Fitting a nanobody to a helix and strand of ribosomal protein bS6

A protein surface that mixes charged side chains with small greasy patches is awkward to bind. Covering the hydrophobic parts also pushes water away from their polar neighbours, which then need new partners. This was the problem posed by a helix and adjacent strand of the small ribosomal subunit protein bS6 from Verrucomicrobiota.

Target sequence: MKRYEGLFILNGSITKEDTIKEVIEKITQEIIAVGGRVETIQKMDKRPFARVANKKHTSGYYVNFVFECQPTVLANLRNKFAFDEQIFRIIFTCASKKSLAVANEEKQKQ

Starting nanobody: QVQLQESGGGLVQPGGSLRLSCAASGSIDRILGMGWYRQAPGKQREQVATITRGGSIYYADSVKGRFTISRDNAKNTVYLQMNSLKPEDTAVYYCNAQLWKNLSPVEESWGQGTQVTVSS

Predicted complex (target, then binder):
């Protein structure tokens, strides 16, 4: 098991909060389905794209996931969303260097 | 706010079968996935099988082909059918639920555990 961050950029045409929640639940369920474990879901602001390659897509809704999975399943996870029109882009990075921030947040809740 | 009740553990001979049950109650609308973990003496807790709300299933390699996870939505109950049991399957089996609200972090709920013993 290794710890990752996944930045999911949702299609900017999604404007309803309930639809955003449903997409977040779908992503979480797919992480679970590959044997992963989700630690944190961070909703971020809707942001205009800094560079617009397609004028139909001028913004996106950003959601960051902190999760654990076997490194060998990341390609399967990426492939599960490859044809999902609700998810415009996914960026996975290693999260091992940022584990202290999550641990400090949990301690402060005591 | 989610309670998990396990049942079905016990003593069985090698090659035998057991069926574990885990009933969920409380705020069940927040459950994104349910499954089973196990812990043998002196070993780390390991994932056995998980089923998501959408019906996707994960199995650990050590149990594929022998164990089957299923769900009864009307009863909010998840089952683990364990066939062809081996002494290596001896462990305390824990039911687990992964829960999501609008807020971080993702929460988990655990059962108390049920002992499965496969006598050689």
């Amino acid at each position: 098991m290794k710890r990752y961050e996944g930045l999911f950029i949702l299609n900017g045409s999604i404007t309803k909060e309930d639809t955003i929640k449903e997409v977040i639940e779908k992503i979480t369920q797919e992480i679970i389905a590959v044997g992963g474990r989700v630690e944190t879901i961070q909703k971020m602001d809707k942001r205009p794209f800094a560079r617009v390659a397609n004028k139909k897509h001028t913004s996106g809704y950003y959601v960051n996931f902190v999760f654990e999975c076997q490194p060998t399943v990341l390609a399967n996870l990426r492939n599960k969303f490859a044809f999902d029109e609700q998810i415009f882009r996914i960026i996975f990075t290693c999260a091992s260097k940022k584990s202290l921030a999550v641990a400090n947040e949990e301690k402060q809740k005591q | 706010q989610v309670q998990l009740q396990e049942s079905g553990g016990g003593l069985v001979q090698p090659g035998g079968s057991l069926r574990l049950s885990c009933a969920a109650s409380g705020s069940i609308d927040r459950i994104l996935g349910m499954g089973w973990y196990r812990q043998a003496p002196g070993k780390q807790r390991e994932q056995v099988a998980t089923i998501t709300r959408g019906g996707s299933i994960y199995y650990a390699d050590s149990v594929k082909g022998r164990f089957t996870i299923s769900r009864d939505n009307a009863k909010n109950t998840v089952y683990l059918q364990m066939n062809s049991l081996k002494p290596e399957d001896t462990a305390v089996y824990y039911c687990n639920a992964q829960l999501w609200k609008n807020l971080s972090p993702v929460e988990e709920s655990w059962g108390q555990g049920t002992q499965v013993t496969v006598s050689s």

All structures and binding outcomes here were predicted computationally, and none was measured. Numbering runs sequentially along each chain, without an antibody scheme. Residues of bS6 are labelled "target", and all others belong to the binder.

At the start, CDR1 and CDR2 lay along the helix around target E25, Q29 and I32, while CDR3 reached the strand at target V38 to I41. Each variant was built on the current lead, the best design up to that point.

1. L103E replaced a CDR3 leucine that had no consistent target contact. In its presence, predicted binding was enhanced, and the variant became the current lead. The glutamate found no steady partner either, so contacts do not explain the gain.

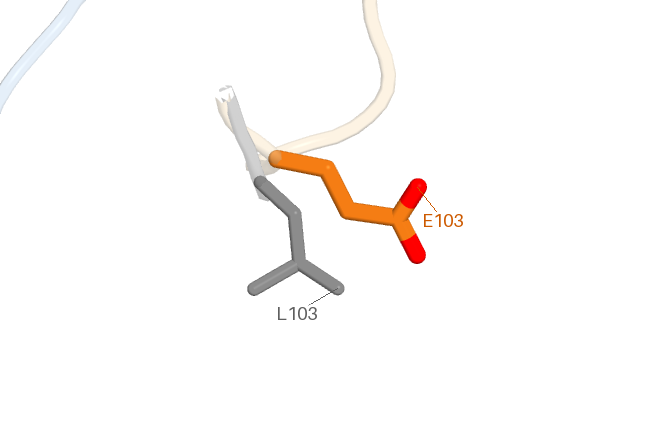
L103E, with no target residue near enough to draw; close-ups show old side chains in gray, new ones in orange and the target in blue. Dashes in these pictures mark polar contacts in a single prediction; a bond that most other predictions lack is treated as absent in the text.

2. T52S/G54F altered CDR2, where T52 rested against target Q29, I32 and A33, and G54 made a backbone hydrogen bond to target Q29. When the pair was introduced, predicted binding declined sharply, leaving no reliable placement. Losing threonine's methyl group or adding a bulky ring could have been responsible.

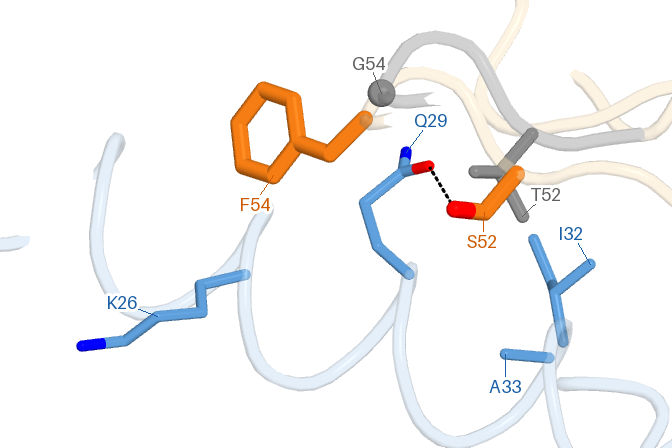
T52S/G54F beside target K26, Q29, I32 and A33.

3. T52W/N102Y changed the same threonine and a CDR3 asparagine that hydrogen-bonded to target K43. This form was predicted to perform far worse than the current lead and could not be placed with confidence. Tryptophan may have been too large to fit against the helix, though the tyrosine could share the blame.

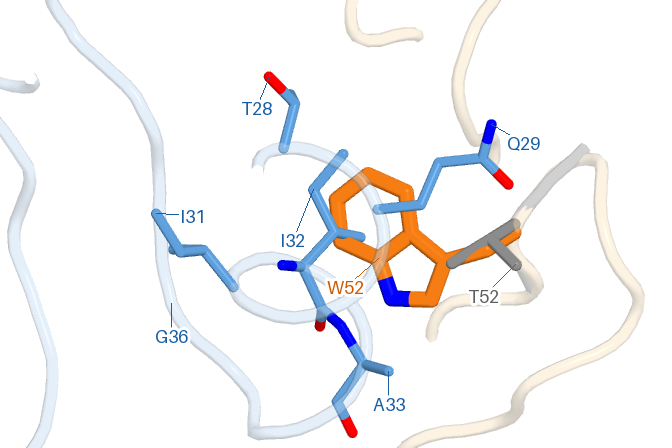
T52W laid onto the earlier pose, near target Q29, I32 and A33.

4. Q98D/N102E edited CDR3 at Q98, which lay against target I32, and at N102, the partner of target K43. Predicted binding was severely impaired, with no dependable pose. A carboxylate beside an isoleucine would be costly to bury, but neither edit was tested alone.

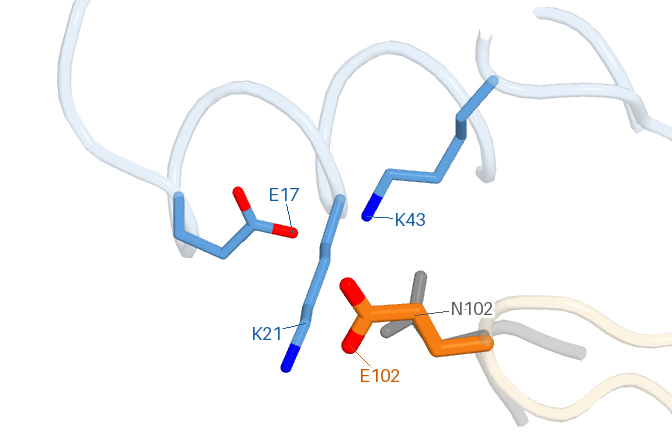
N102E laid onto the earlier pose, near target E17, K21 and K43.

5. G33I/S104N replaced a CDR1 glycine that grazed target I32 and a CDR3 serine that hydrogen-bonded to the backbone of target I41. The pair made the binder stickier in the prediction, and both edits were carried forward. I33 covered target T28, Q29 and I32, while N104 only brushed target E39 and T40. The binder moved, and T50 took up hydrogen bonding to target Q29 as G54 gave it up. Fuller coverage of the helix plausibly helped.

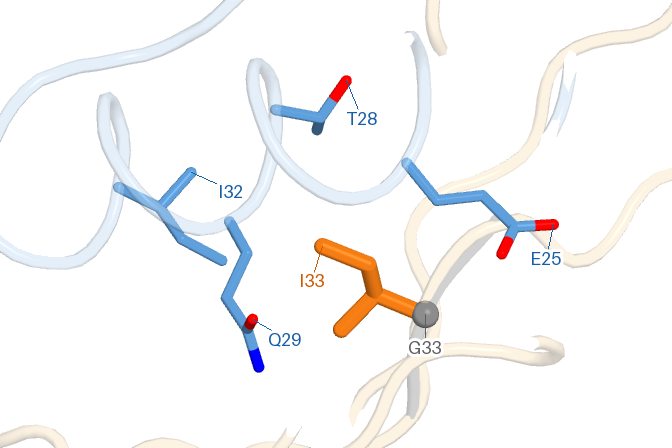
G33I near target T28, Q29 and I32, with the old binder laid onto the new pose.

6. T52Q lengthened the threonine, which now sat against target E25 and Q29. Introducing it greatly decreased predicted affinity, and no trustworthy pose emerged. This single edit suggested that the position had little room for a longer side chain.

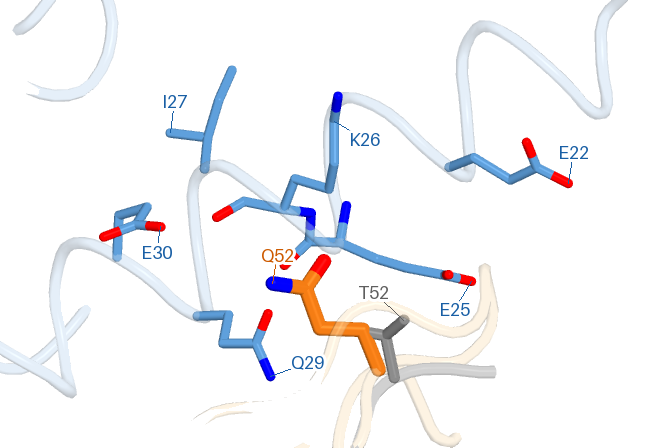
T52Q laid onto the earlier pose, near target E25, K26 and Q29.

7. I33G/T52N removed the isoleucine covering target T28, Q29 and I32 and replaced the threonine beside target E25 and Q29. With these edits, predicted binding was greatly diminished. The binder shifted, and N52 hydrogen-bonded to target Q29 while T50 stopped doing so. The new bonds apparently did not make up for the lost bonds and packing.

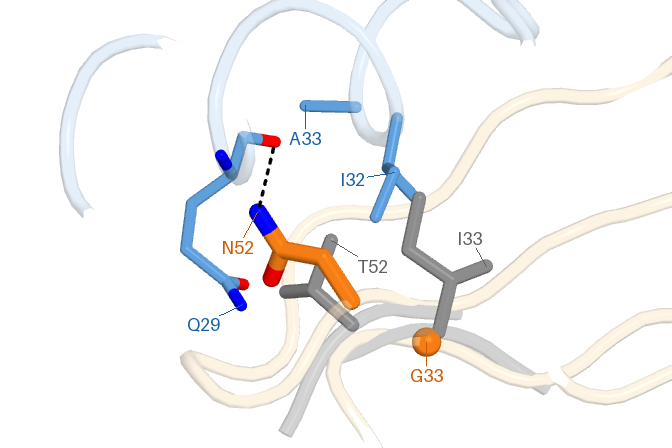
I33G/T52N near target Q29, I32 and A33, with the old binder laid onto the new pose.

8. D29I/E103H replaced a CDR1 aspartate with no steady target contact and a glutamate that just reached target I41. When they entered the current lead, predicted binding fell steeply and the pose became uncertain. Such sparse contacts do not explain the loss, although both edits removed a negative charge.

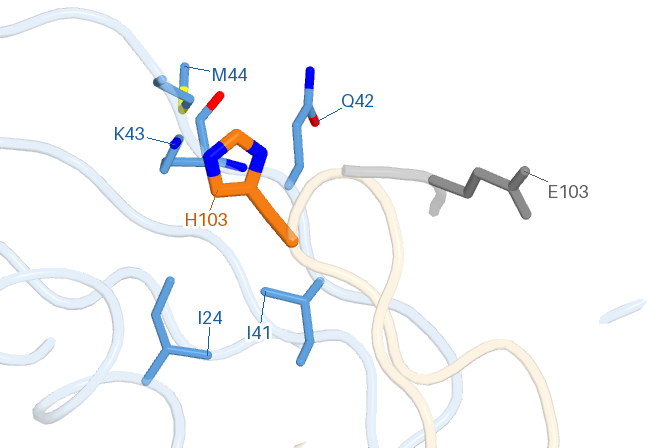
E103H laid onto the earlier pose, near target I41, Q42 and K43.

9. I51F/S56F put rings into CDR2, where I51 skimmed target Q29, and S56 touched target K26 and hydrogen-bonded to target Q29. This form was predicted to perform far worse than the current lead, with no convincing placement. Phenylalanine cannot replace serine's hydroxyl bond, and either ring may have crowded the loop.

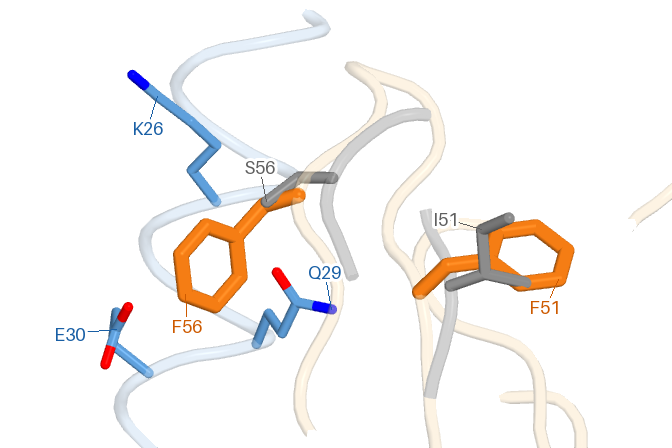
I51F/S56F laid onto the earlier pose, near target K26, Q29 and E30.

10. N102F changed an asparagine by now only lightly touching target K43. Predicted binding was badly impaired, and no reliable pose remained. Tyrosine and glutamate had also appeared here in unsuccessful pairs, so the loop may need a small residue at this position.

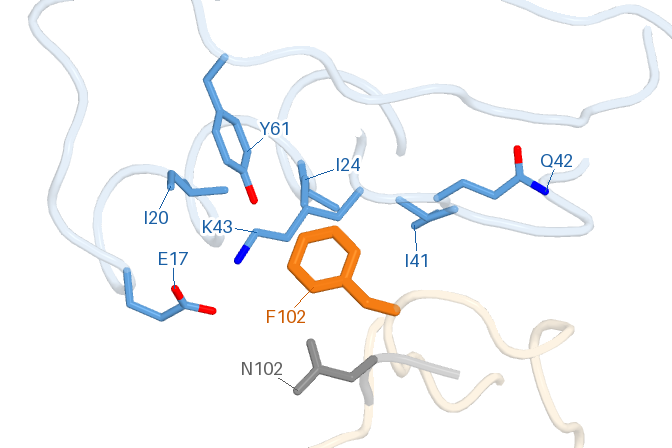
N102F near target I24, I41, K43 and Y61.

11. N104S restored serine where asparagine brushed target E39 and T40. It left the binder about as sticky as before in the prediction, and the current lead stayed. S104 merely grazed target I41. The result pointed to G33I as the main source of the gain in variant 5.

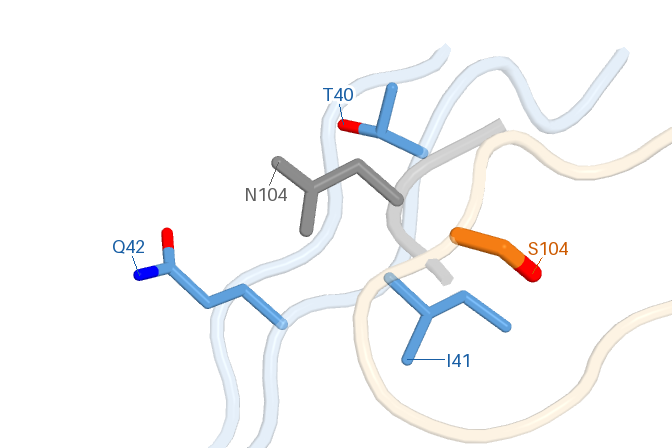
N104S beside target T40, I41 and Q42.

12. G54R/P105R replaced the CDR2 glycine, whose backbone bonded to target E25, and a CDR3 proline at the fringe of target E39 and T40. Introducing the pair increased predicted affinity, making this the current lead. R54 kept the backbone bond, stretched along target K21 and E22, and formed salt bridges with target D18 and E25. R105 paired with target E39 and leaned on target T40. Matching these acidic patches probably outweighed repulsion from target K21 and some lost W100 contacts, though the credit cannot be divided between the arginines.

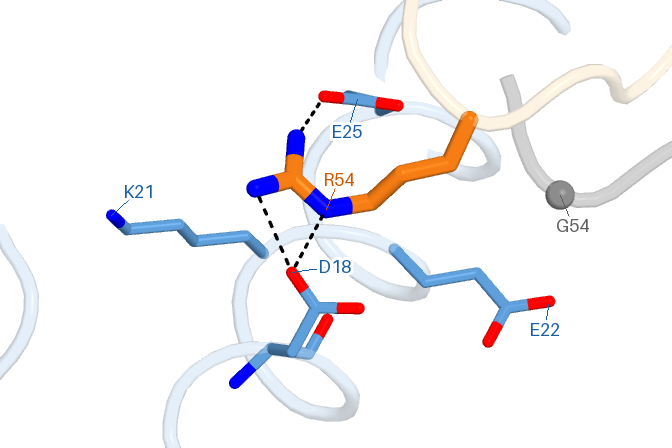
G54R among target D18, K21, E22 and E25.

13. I33G, this time alone, removed the side chain covering target T28, Q29 and I32. In its presence, predicted binding appeared essentially unaffected, and I33 was retained. The binder resettled, losing T50's bonds to target Q29 but bringing L32 and T52 against target I32. Those contacts, perhaps aided by the arginines, seemed to compensate.

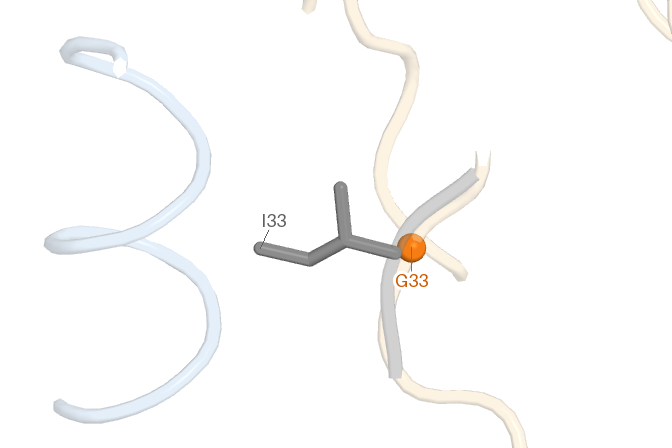
I33G with the old binder laid onto the new pose and no target residue near enough to draw.

14. T52N/R53K changed the threonine against target E25 and Q29 and an arginine that only skirted target E25. When both were introduced, predicted binding dropped sharply. K53 formed a salt bridge with target E25, but the binder moved, N52 hardly reached target Q29, and R54 lost its bridge to target D18. The new ion pair apparently could not offset the looser fit.

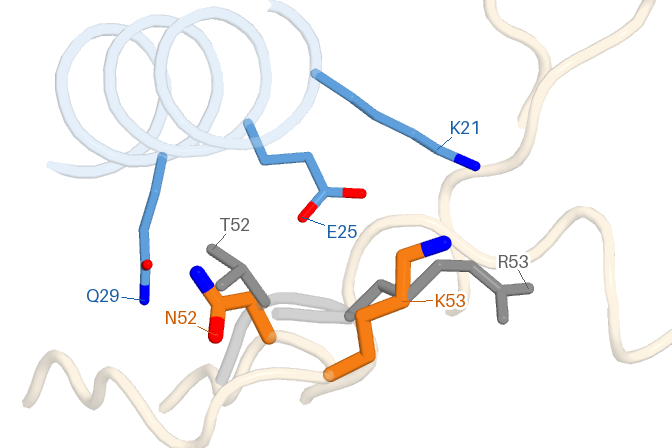
T52N/R53K near target K21, E25 and Q29.

15. N104K replaced an asparagine that now touched target Q42 and bonded backbone to backbone with target I41. This form was predicted to perform on a par with the current lead and was not adopted. Lysine kept both interactions and added contact with target T40. A main-chain bond depends little on the side chain, which may explain the tolerance.

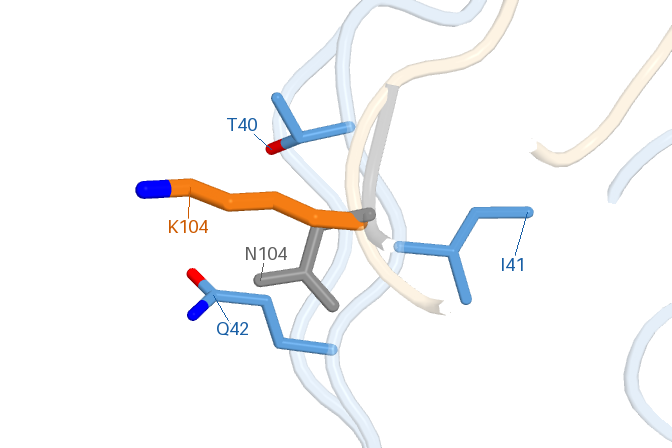
N104K beside target T40, I41 and Q42.

16. I33G/T52N returned on the arginine-bearing lead, again changing the residues over target E25, T28, Q29 and I32. Predicted binding was roughly preserved, and the lead stood. In a shifted pose, N52 again took over hydrogen bonding to target Q29 from T50, and R54 lost its bridge to target D18. The contrast with variant 7 suggested that the arginine pair had made the design more forgiving.

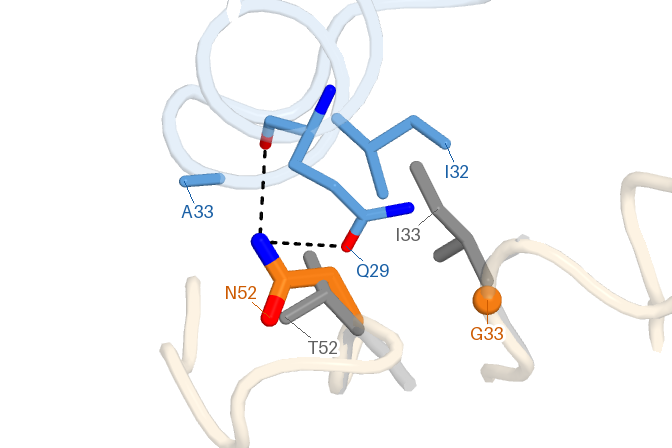
I33G/T52N near target Q29, I32 and A33, with the old binder laid onto the new pose.

17. T52V exchanged a hydroxyl for a methyl in the residue facing target E25 and Q29. It made the binder less sticky in the prediction. Valine touched the same residues, but the binder moved and S56 lost contact with target K26. Since the shapes are nearly identical, threonine's polarity probably mattered in these polar surroundings.

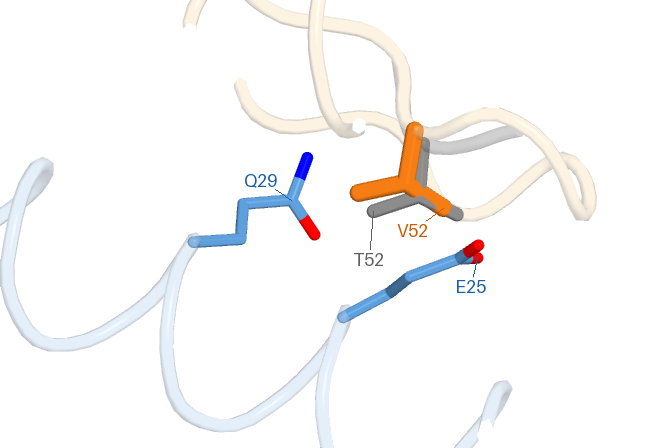
T52V against target E25 and Q29.

18. I33K/T50L replaced the isoleucine over target T28, Q29 and I32 and the CDR2 threonine hydrogen-bonded to target Q29. Introducing them greatly decreased predicted affinity. K33 retained only target I32, L50 grazed target I32 and G35, and the displaced binder lost T52's helix contacts. A charge over a hydrophobic patch and the loss of a hydroxyl were both plausible causes.

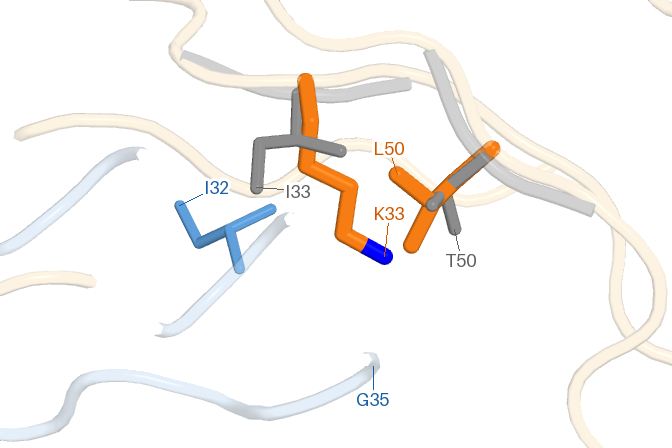
I33K/T50L near target I32 and G35, with the old binder laid onto the new pose.

The best design overall was variant 12, carrying G33I/G54R/L103E/S104N/P105R. It was predicted to bind far better than the starting nanobody, with a confidently modelled interface.

Final sequence: QVQLQESGGGLVQPGGSLRLSCAASGSIDRILIMGWYRQAPGKQREQVATITRRGSIYYADSVKGRFTISRDNAKNTVYLQMNSLKPEDTAVYYCNAQLWKNENRVEESWGQGTQVTVSS

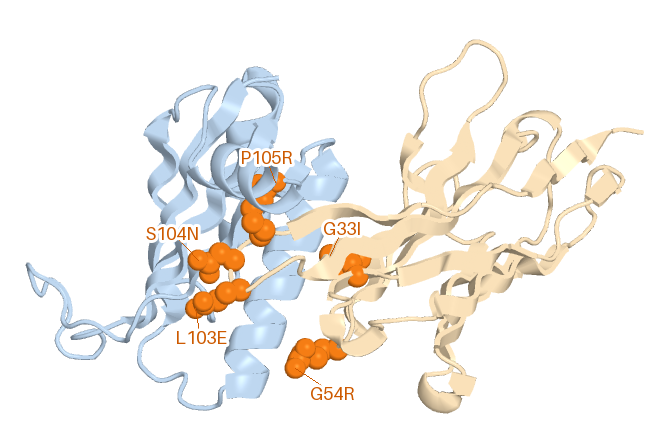
The final complex, with the target pale blue, the binder pale orange and side chains that differ from the start as orange spheres.

For this target, the predictions favored small polar residues around target Q29: T50 and S56 for hydrogen bonds, and T52 for a compact fit. They favored covering target I32 with I33 and Q98, although I33 became dispensable after the arginines arrived. As a pair, those arginines suited the acidic flanks, with R54 at target D18 and E25 and R105 at target E39. On the strand, W100 covered target I41 and V106 covered target V38 and I41, while backbone bonds from positions 104 and 106 held the edge. Position 104 accepted serine, asparagine or lysine, and glutamate was preferred to leucine at 103 for unclear reasons.

The predictions argued against a longer or purely hydrophobic residue at 52 and an aromatic ring at 102. Less certainly, because the edits came in pairs, they also disfavored rings in CDR2 and charges beside target I32.